# Mutating a nanobody against insulin-like growth factor-binding protein 7

The target is insulin-like growth factor-binding protein 7 from Percomorphaceae, possibly a single domain of it: LNSVCLPPAPVIVTPPGQVYNVSGSQVYLSCEAVGVPTPVLTWRKVLGGKRKAALLPGDRDNLAIQTRGGPEKHQVTGWVLISPLTEEEDGSYECHAFNSKGEASAIGEIHLVESIDEIKTGLKEDEL

The starting nanobody, numbered sequentially rather than by an antibody scheme: QVQLQESGGGLVQPGGSLRLSCAASGDTSHPLQTGWYRQAPGHQRELVAVKEGRRRETYTESVKGRFTISRDNARKMVYLQMNSLKPEDTAVYYCNAEIIVERGGLVSVDDYWGQGTQVTVSS

Backbone model:
């Protein structure tokens, strides 16, 4: 990121991806946004049908939200941390970044699989 | 843009079976919910079976134990296995998908429908 090229309205520069793991494991999603002023970043679990997206972290014991960044960087990074992974966390997650100039959002997915053998080549350096 | 195409409908005797298929094309990288609805003459369209994620399935009460929804994400296919068919199952069956899309830097959920396939259960 170049200091002279930061946009006023938020831009998600590192969207959350797809992560795969088994029940009982630890997983996370990450999301990075830039903007001037520095955006506020929130997470929601996206639900289907007539249900509405649920703002995280909610009241789950196994899920935490962390953020890092500051005003002088005009950048914020957020994480959804889950330990242990259960069927309740399987699904789609929205990273939403907001400031006075606009908003942006991106989708990430957590896929619960039956065994490590079903974890294809989707393991990345940014997974635990 | 997502397009859905049903197949597998037809005429069947009471007690028979049919398997409906729904082929999806276009950007289906973030499916939220997929499934089947039906509409009989003089009735509103009703949920038959939907699948959200890998394990959450919802069936209307009248088809539980007789119908099974399944999904093949690699082939972009959704199926409805219909067993022990009854005359009251006669309807046009529609494939539905709720797809998470990104437009203008924002996430939203779009609703897509097929054109329907006729299922007729009669002797």
């Amino acid at each position: 990121l170049n200091s002279v090229c930061l946009p006023p309205a938020p831009v998600i520069v590192t969207p959350p991806g797809q992560v795969y793991n088994v029940s009982g494991s630890q997983v996370y999603l990450s999301c990075e946004a830039v903007g001037v002023p520095t955006p506020v970043l929130t997470w929601r679990k996206v639900l289907g049908g007539k249900r509405k997206a649920a703002l995280l972290p909610g009241d789950r014991d196994n899920l935490a939200i962390q953020t890092r960044g500051g005003p002088e960087k005009h950048q914020v990074t957020g994480w959804v941390l889950i330990s242990p992974l259960t069927e309740e966390e399987d699904g789609s997650y929205e990273c939403h970044a907001f400031n006075s100039k606009g908003e942006a959002s991106a989708i990430g997915e957590i896929h619960l699989v039956e065994s490590i053998d079903e974890i294809k080549t989707g393991l990345k350096e940014d997974e635990l | 843009q997502v397009q859905l195409q049903e197949s597998g409908g037809g005429l069947v005797q009471p007690g028979g079976s049919l398997r409906l298929s729904c082929a999806a094309s276009g950007d289906t990288s973030h499916p939220l919910q997929t499934g089947w609805y039906r509409q009989a003459p003089g009735h509103q369209r009703e949920l038959v079976a939907v699948k959200e994620g890998r394990r959450r399935e919802t069936y209307t009460e009248s088809v539980k134990g007789r119908f099974t929804i399944s999904r093949d994400n690699a082939r972009k296919m959704v199926y409805l296995q219909m067993n022990s068919l009854k005359p009251e199952d006669t309807a046009v069956y529609y494939c539905n998908a709720e797809i998470i899309v990104e437009r203008g830097g924002l996430v939203s959920v779009d609703d897509y429908w097929g054109q329907g396939t006729q299922v007729t259960v009669s002797s």

All structures and binding changes here are computed predictions, not measurements.

## G53E

Which better describes the G53E variant: a stronger binder than the starting reference, or a weaker one?

Prediction: A weaker one.

G53, in the binder's CDR2, only grazes target D90, and with glutamate the model finds no reliable pose. Added bulk and negative charge probably sit poorly beside an aspartate.

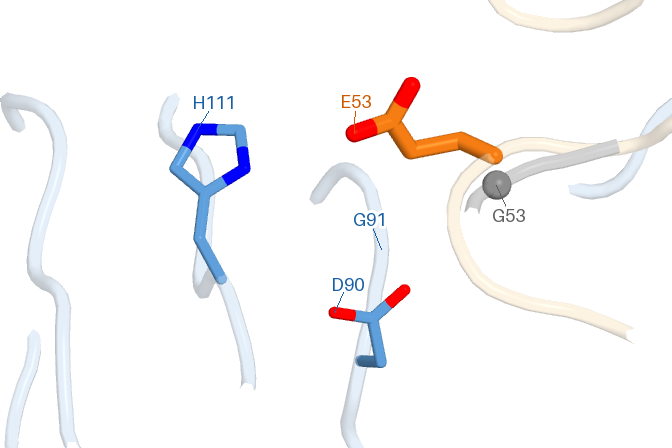
G53E laid onto the reference pose near target D90 and H111, with the old residue gray, the new orange and the target's blue. Dashes in these pictures mark polar contacts in a single prediction; only those that persist from model to model count as bonds in the text.

## E52Y+L106D+V107G

Would E52Y+L106D+V107G tighten or loosen the grip on the target?

Prediction: Loosen it.

In CDR2, E52 forms a salt bridge with target R51 and hydrogen-bonds to the target's G48 backbone. In CDR3, L106 and V107 lie along the target's E103–I107 strand. The variant has no dependable pose; lost charge pairing or lost hydrophobic packing could each be responsible.

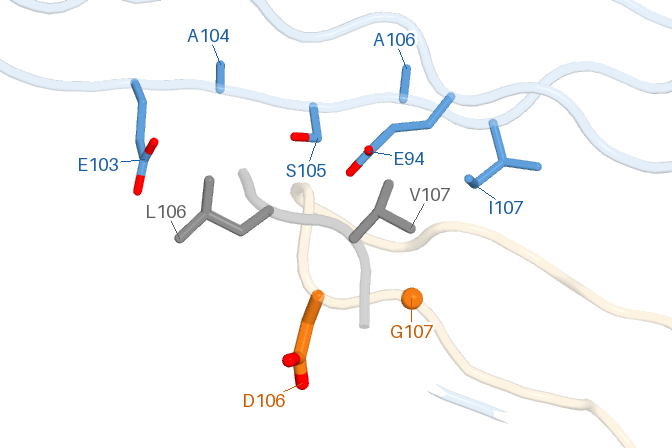
L106D and V107G beside target residues E103 through I107.

## L32I+G105E

Does L32I+G105E make this a better or a worse binder?

Prediction: A worse binder.

L32, in CDR1, rests against the target's V46–G48 loop, while G105, in CDR3, pairs backbone to backbone with target S105. The variant's placement is uncertain. Isoleucine's earlier branch point may fit badly, or glutamate may disturb the pairing.

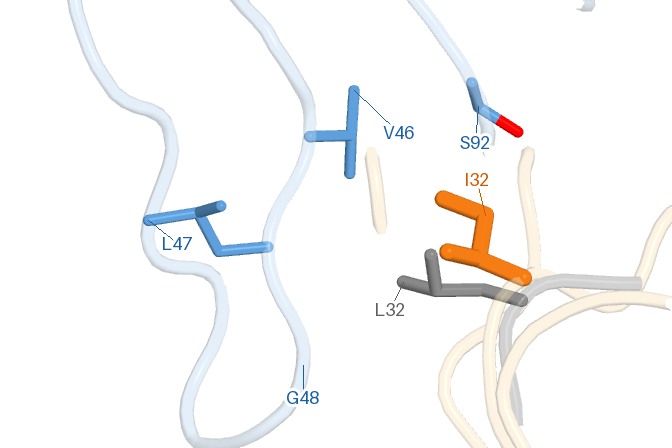
L32I near target V46, L47 and G48.

## H30T

Is the H30T variant a stronger binder?

Prediction: No, it's a weaker binder.

H30, in CDR1, hydrogen-bonds to target E109. Threonine can also donate a hydrogen bond but has less reach, which may matter in this reference. With no trustworthy pose, the cause stays open.

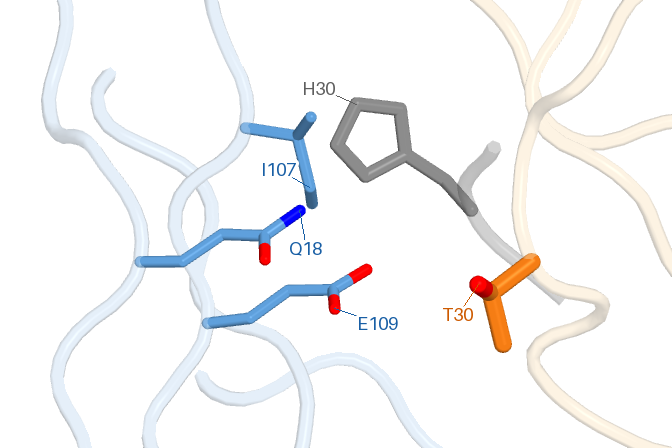
H30T laid onto the reference pose near target I107 and E109.

## L32F+R54K

Might the L32F+R54K variant be expected to bind the target more poorly?

Prediction: Yes, poorer binding is expected.

Phenylalanine puts a larger ring where L32 meets the target's V46–G48 loop. In CDR2, R54 hydrogen-bonds to the target's L112 backbone and lies against target V113; lysine keeps the charge but lacks the broad guanidinium group. No clear pose emerges, and either mutation could be the cause.

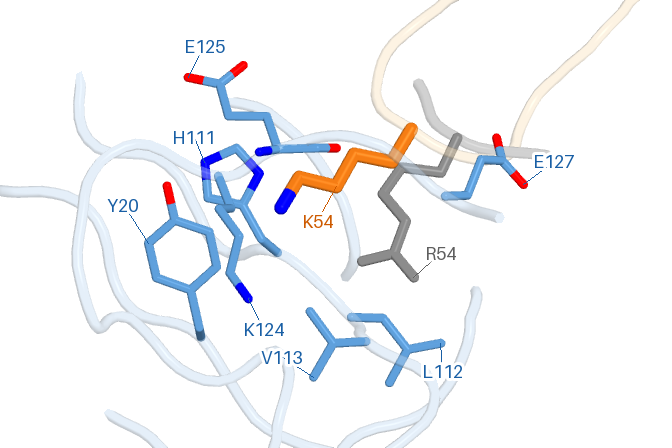
R54K near target L112, V113 and E125.

## R55Y+V107A

What does R55Y+V107A do to the binder's affinity for the target?

Prediction: Raises it greatly.

R55, in CDR2, forms salt bridges with target E87 and E114. Tyrosine gives these up, instead lying against target E87, D90 and L112 and hydrogen-bonding to the L112 backbone. In CDR3, A107 touches less of the target strand than valine but keeps the backbone bond to target S105. Elsewhere, binder Q33 gains a bond to the target's G49 backbone, and binder D111 a salt bridge with target K50.

A fitted ring may be worth more here than exposed charge pairs, though the mutations share the credit. This variant becomes the reference.

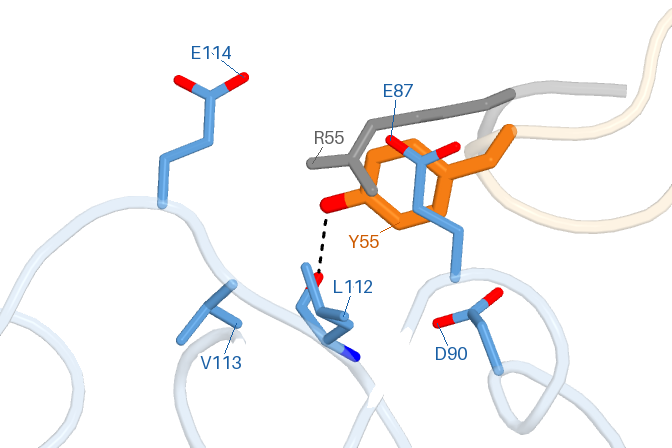
R55Y among target E87, D90, L112 and E114.

## Q33H

Is Q33H better described as a stronger binder than the reference, or a weaker one?

Prediction: A much weaker one.

Q33, in CDR1, touches target G48 and hydrogen-bonds to the target's G49 backbone. Histidine presses against both glycines without that bond, while binder R54 gains a salt bridge to target E118. A rigid ring may be awkward so close to the loop's backbone.

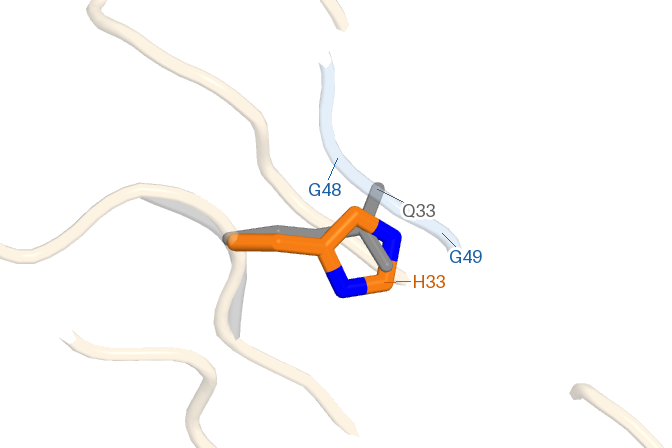
Q33H beside target G48 and G49.

## I100H

Would I100H tighten or loosen the hold on the target?

Prediction: Tighten it considerably.

I100, in CDR3, sits against target V46 and I107. Histidine keeps that packing and also reaches target S92, hydrogen-bonding to it. Binder A107 adds contact with target S105 and A106, and framework N73 with target D126. A polar ring seems to suit a site where a hydroxyl lies beside hydrophobic residues. I100H joins the reference.

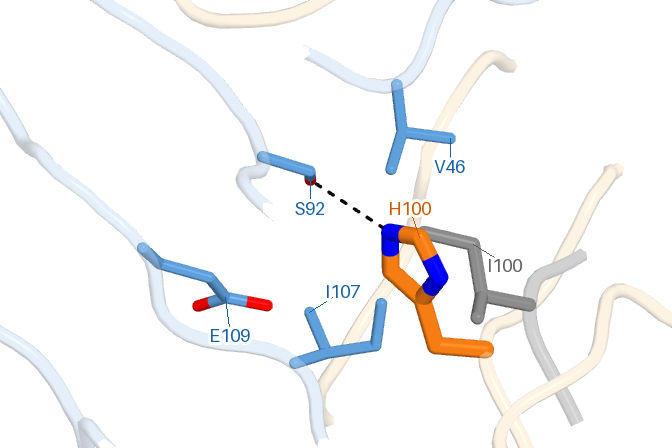
I100H among target V46, S92 and I107.

## Y55N

Does Y55N turn the reference into a better or a worse binder?

Prediction: A far worse binder.

Y55 covers target E87, D90 and L112 and bonds to the L112 backbone. With asparagine, the model cannot place the binder with confidence. This short side chain probably cannot span the patch as tyrosine does.

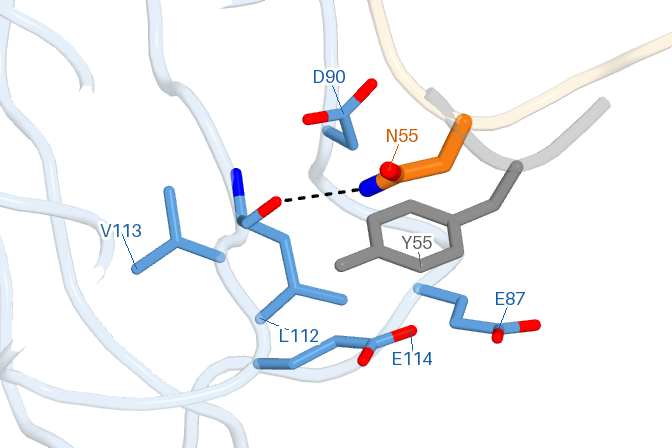
Y55N near target E87, D90 and L112.

## E52R+E102D

Is the E52R+E102D variant a stronger binder?

Prediction: No, it's much weaker.

E52 touches target L47, bonds to the target's G48 backbone and pairs with target R51. E102, in CDR3, merely brushes target S105. No reliable pose remains. Placing arginine opposite arginine is the likelier problem, although the two mutations are not separated.

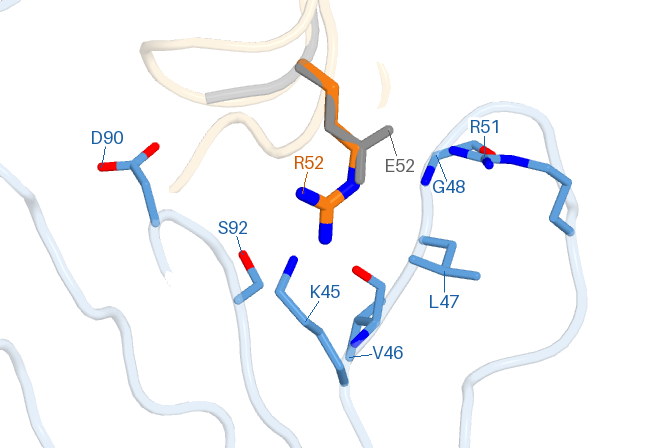
E52R laid onto the reference pose near target L47, G48 and R51.

## E98S+G105P+L106Q

Might E98S+G105P+L106Q be expected to bind more poorly?

Prediction: Yes, much poorer binding is expected.

All three lie in CDR3. E98 bonds to the target's G49 backbone, G105 pairs with target S105, and L106 rests on target E103 and A104. Serine has less reach, proline lacks a backbone NH, and glutamine is more polar than leucine. Any of these could explain why the pose becomes uncertain.

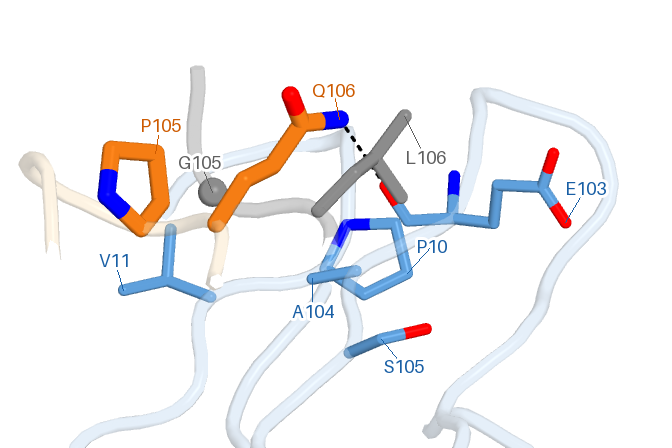
G105P and L106Q near target E103, A104 and S105.

## R54M

What does R54M do to affinity?

Prediction: Lowers it sharply.

In this reference, R54 bonds through its backbone to target D90, while its side chain lies against target E125 and bonds to that residue's backbone. Methionine yields no dependable pose. It is long but has neither a charge nor a side-chain donor, which this acidic region probably favors.

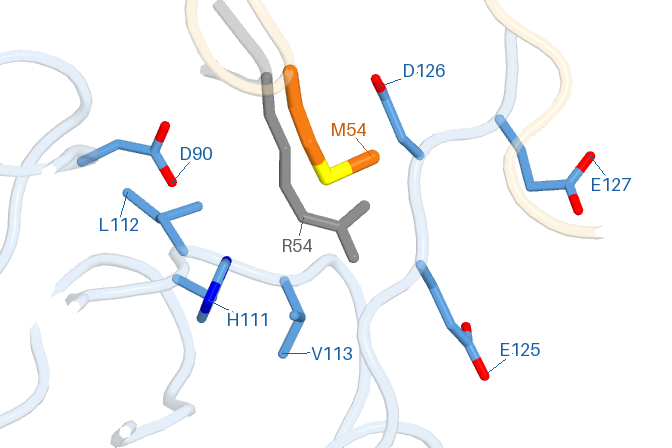
R54M laid onto the reference pose near target D90, E125 and E127.

## R54K

Which better describes R54K on its own: stronger than the reference, or weaker?

Prediction: Weaker.

K54 keeps the backbone bond to target D90 and forms a salt bridge with target E118. However, arginine's contacts with target E125 disappear, as does binder N73's contact with target D126. The penalty is smaller than methionine's, suggesting that charge helps and that arginine's shape and extra donors help further.

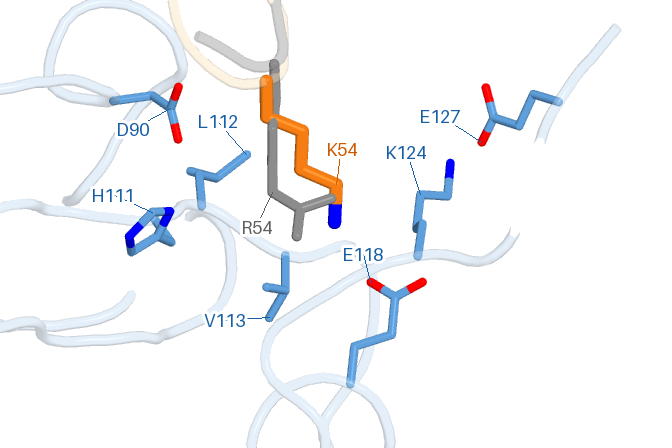
R54K near target D90, E118 and E127.

## P31V+Q33A+E102Y

Would P31V+Q33A+E102Y tighten or loosen the grip?

Prediction: Tighten it.

In CDR1, P31 has no lasting target contact, whereas valine meets the target's terminal L128. A33 drops glutamine's hydrogen bond and only skims target G48 and G49. In CDR3, Y102 replaces a glancing contact with packing on target A106 and a bond to the target's I107 backbone.

Binder T28, Y37 and V50 gain contacts with target L128, K50 and G49, respectively. Among the losses are binder H30's bond to target E109 and binder L32's contact with target L47. The bonds from H30 and Q33 thus appear dispensable in this setting. All three mutations enter the reference, their separate contributions unknown.

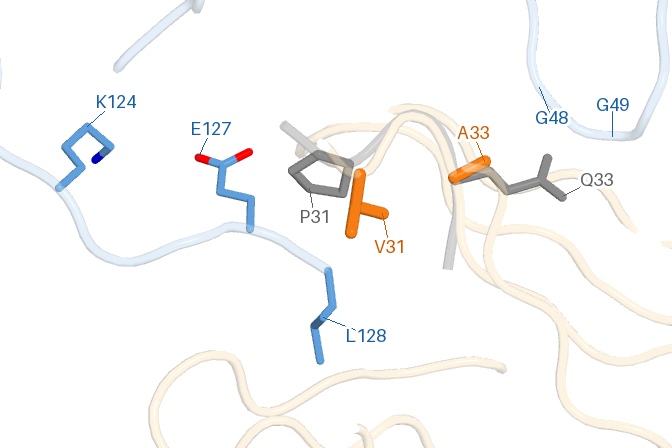
P31V and Q33A with target G48, G49 and L128.

## V31S+G53E

Does V31S+G53E give a better or a worse binder?

Prediction: A far worse binder.

V31 rests on target L128, and G53 lies just within reach of target D90 and E127. The variant has no convincing pose. Serine offers less hydrophobic surface, and glutamate again brings negative charge among acids, echoing the earlier G53E result.

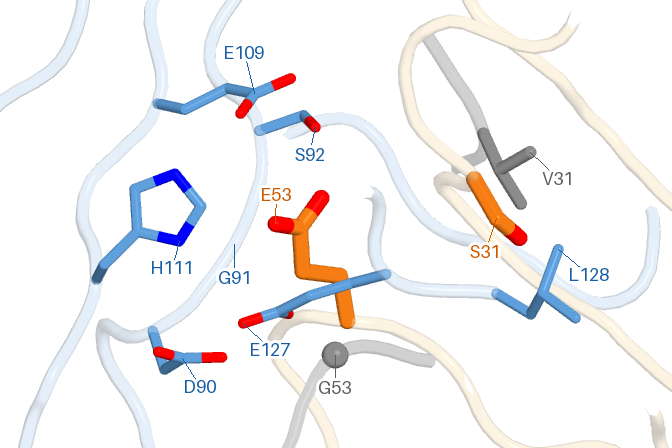
V31S and G53E laid onto the reference pose near target D90, E127 and L128.

## Y102F

Is the Y102F variant a stronger binder?

Prediction: No, it's far weaker.

Y102 lies against target A106 and bonds to the target's I107 backbone. Phenylalanine touches target I107 but makes no hydrogen bond. Since only the hydroxyl is removed, that group likely anchors the ring to the strand's edge.

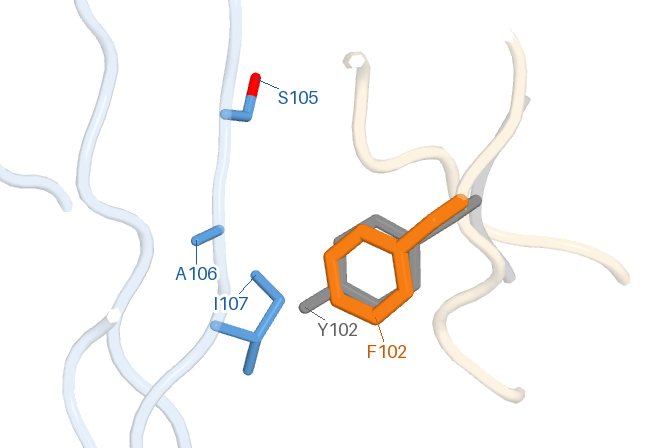
Y102F beside target S105, A106 and I107.

## T28S+E52Y+E98L

Might T28S+E52Y+E98L be expected to bind more poorly?

Prediction: Yes, far more poorly.

T28, in CDR1, bonds to target D126 and touches target L128. E52 and E98 hold the backbone of the target's G48–K50 loop, with E52 also pairing with target R51. The model cannot settle on a pose. Removing both carboxylates from this basic loop is a plausible cause, though T28S may contribute.

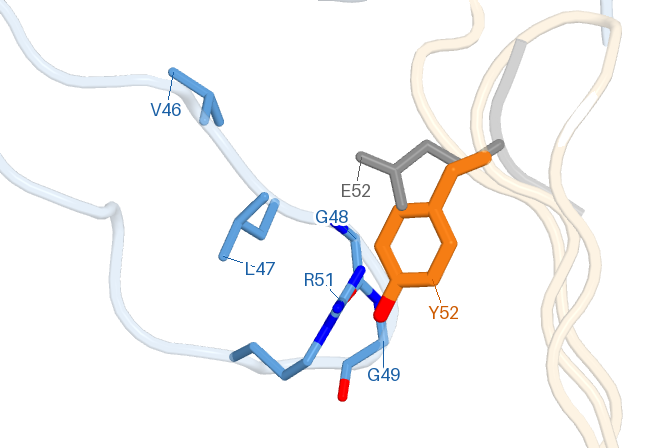
E52Y laid onto the reference pose near target G48, G49 and R51.

## G105L+L106Y+V109P

What does G105L+L106Y+V109P do to affinity?

Prediction: Lowers it substantially.

In CDR3, L105 keeps the backbone pairing with target S105, Y106 rests on target E103 and A104 as leucine does, and P109 loses valine's faint contact with target V46. Framework R71 and N73 lose their bonds to the target's L128 backbone, with N73 shifting toward target E125. The local contacts do not explain so large a drop; altered CDR3 shape is one possibility.

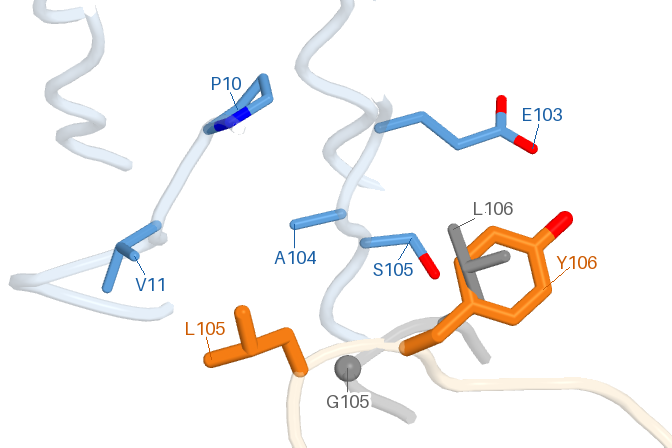
G105L and L106Y near target E103, A104 and S105.

## What this target wants from a binder

The best design is P31V+Q33A+R55Y+I100H+E102Y+V107A. It has a confidently modelled interface and is predicted to bind far better than the start.

Its sequence: QVQLQESGGGLVQPGGSLRLSCAASGDTSHVLATGWYRQAPGHQRELVAVKEGRYRETYTESVKGRFTISRDNARKMVYLQMNSLKPEDTAVYYCNAEIHVYRGGLASVDDYWGQGTQVTVSS

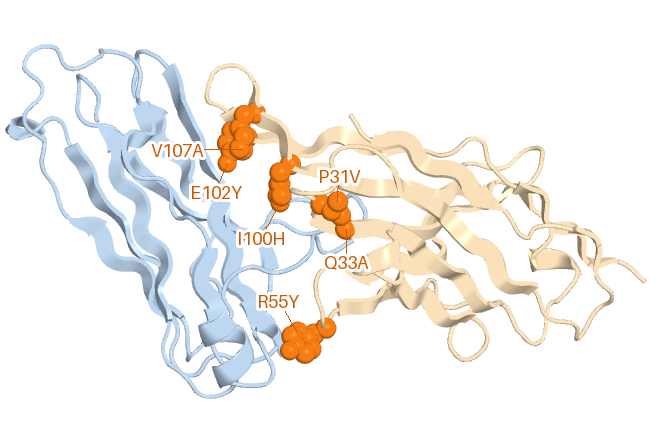
The final complex, with the target pale blue, the binder pale orange and the mutated side chains as orange spheres.

The predictions favor rings that both pack and hydrogen-bond: binder Y55 at target L112, binder H100 at target S92, and binder Y102 at target I107. Along the same strand as I107, they favor keeping binder G105, L106 and A107, with the backbones of 105 and 107 bonded to target S105.

They also favor complementary charge. Binder E52, E98 and D111 face the target's basic loop around K50 and R51, while binder R54 and R71 meet the acidic region containing target E118 and E127. Binder L32 rests on target V46 and G48, and binder T28, V31 and V78 gather around target L128.

The clearest things to avoid, by these predictions, are glutamate at binder position 53, histidine at 33, lysine or methionine at 54, asparagine at 55 and loss of the hydroxyl at 102. Threonine at 30 also fares worse, though only the starting design tests it. Replacing binder L32, E52, E98, G105 or L106 looks risky too, but that evidence comes only from combined mutations.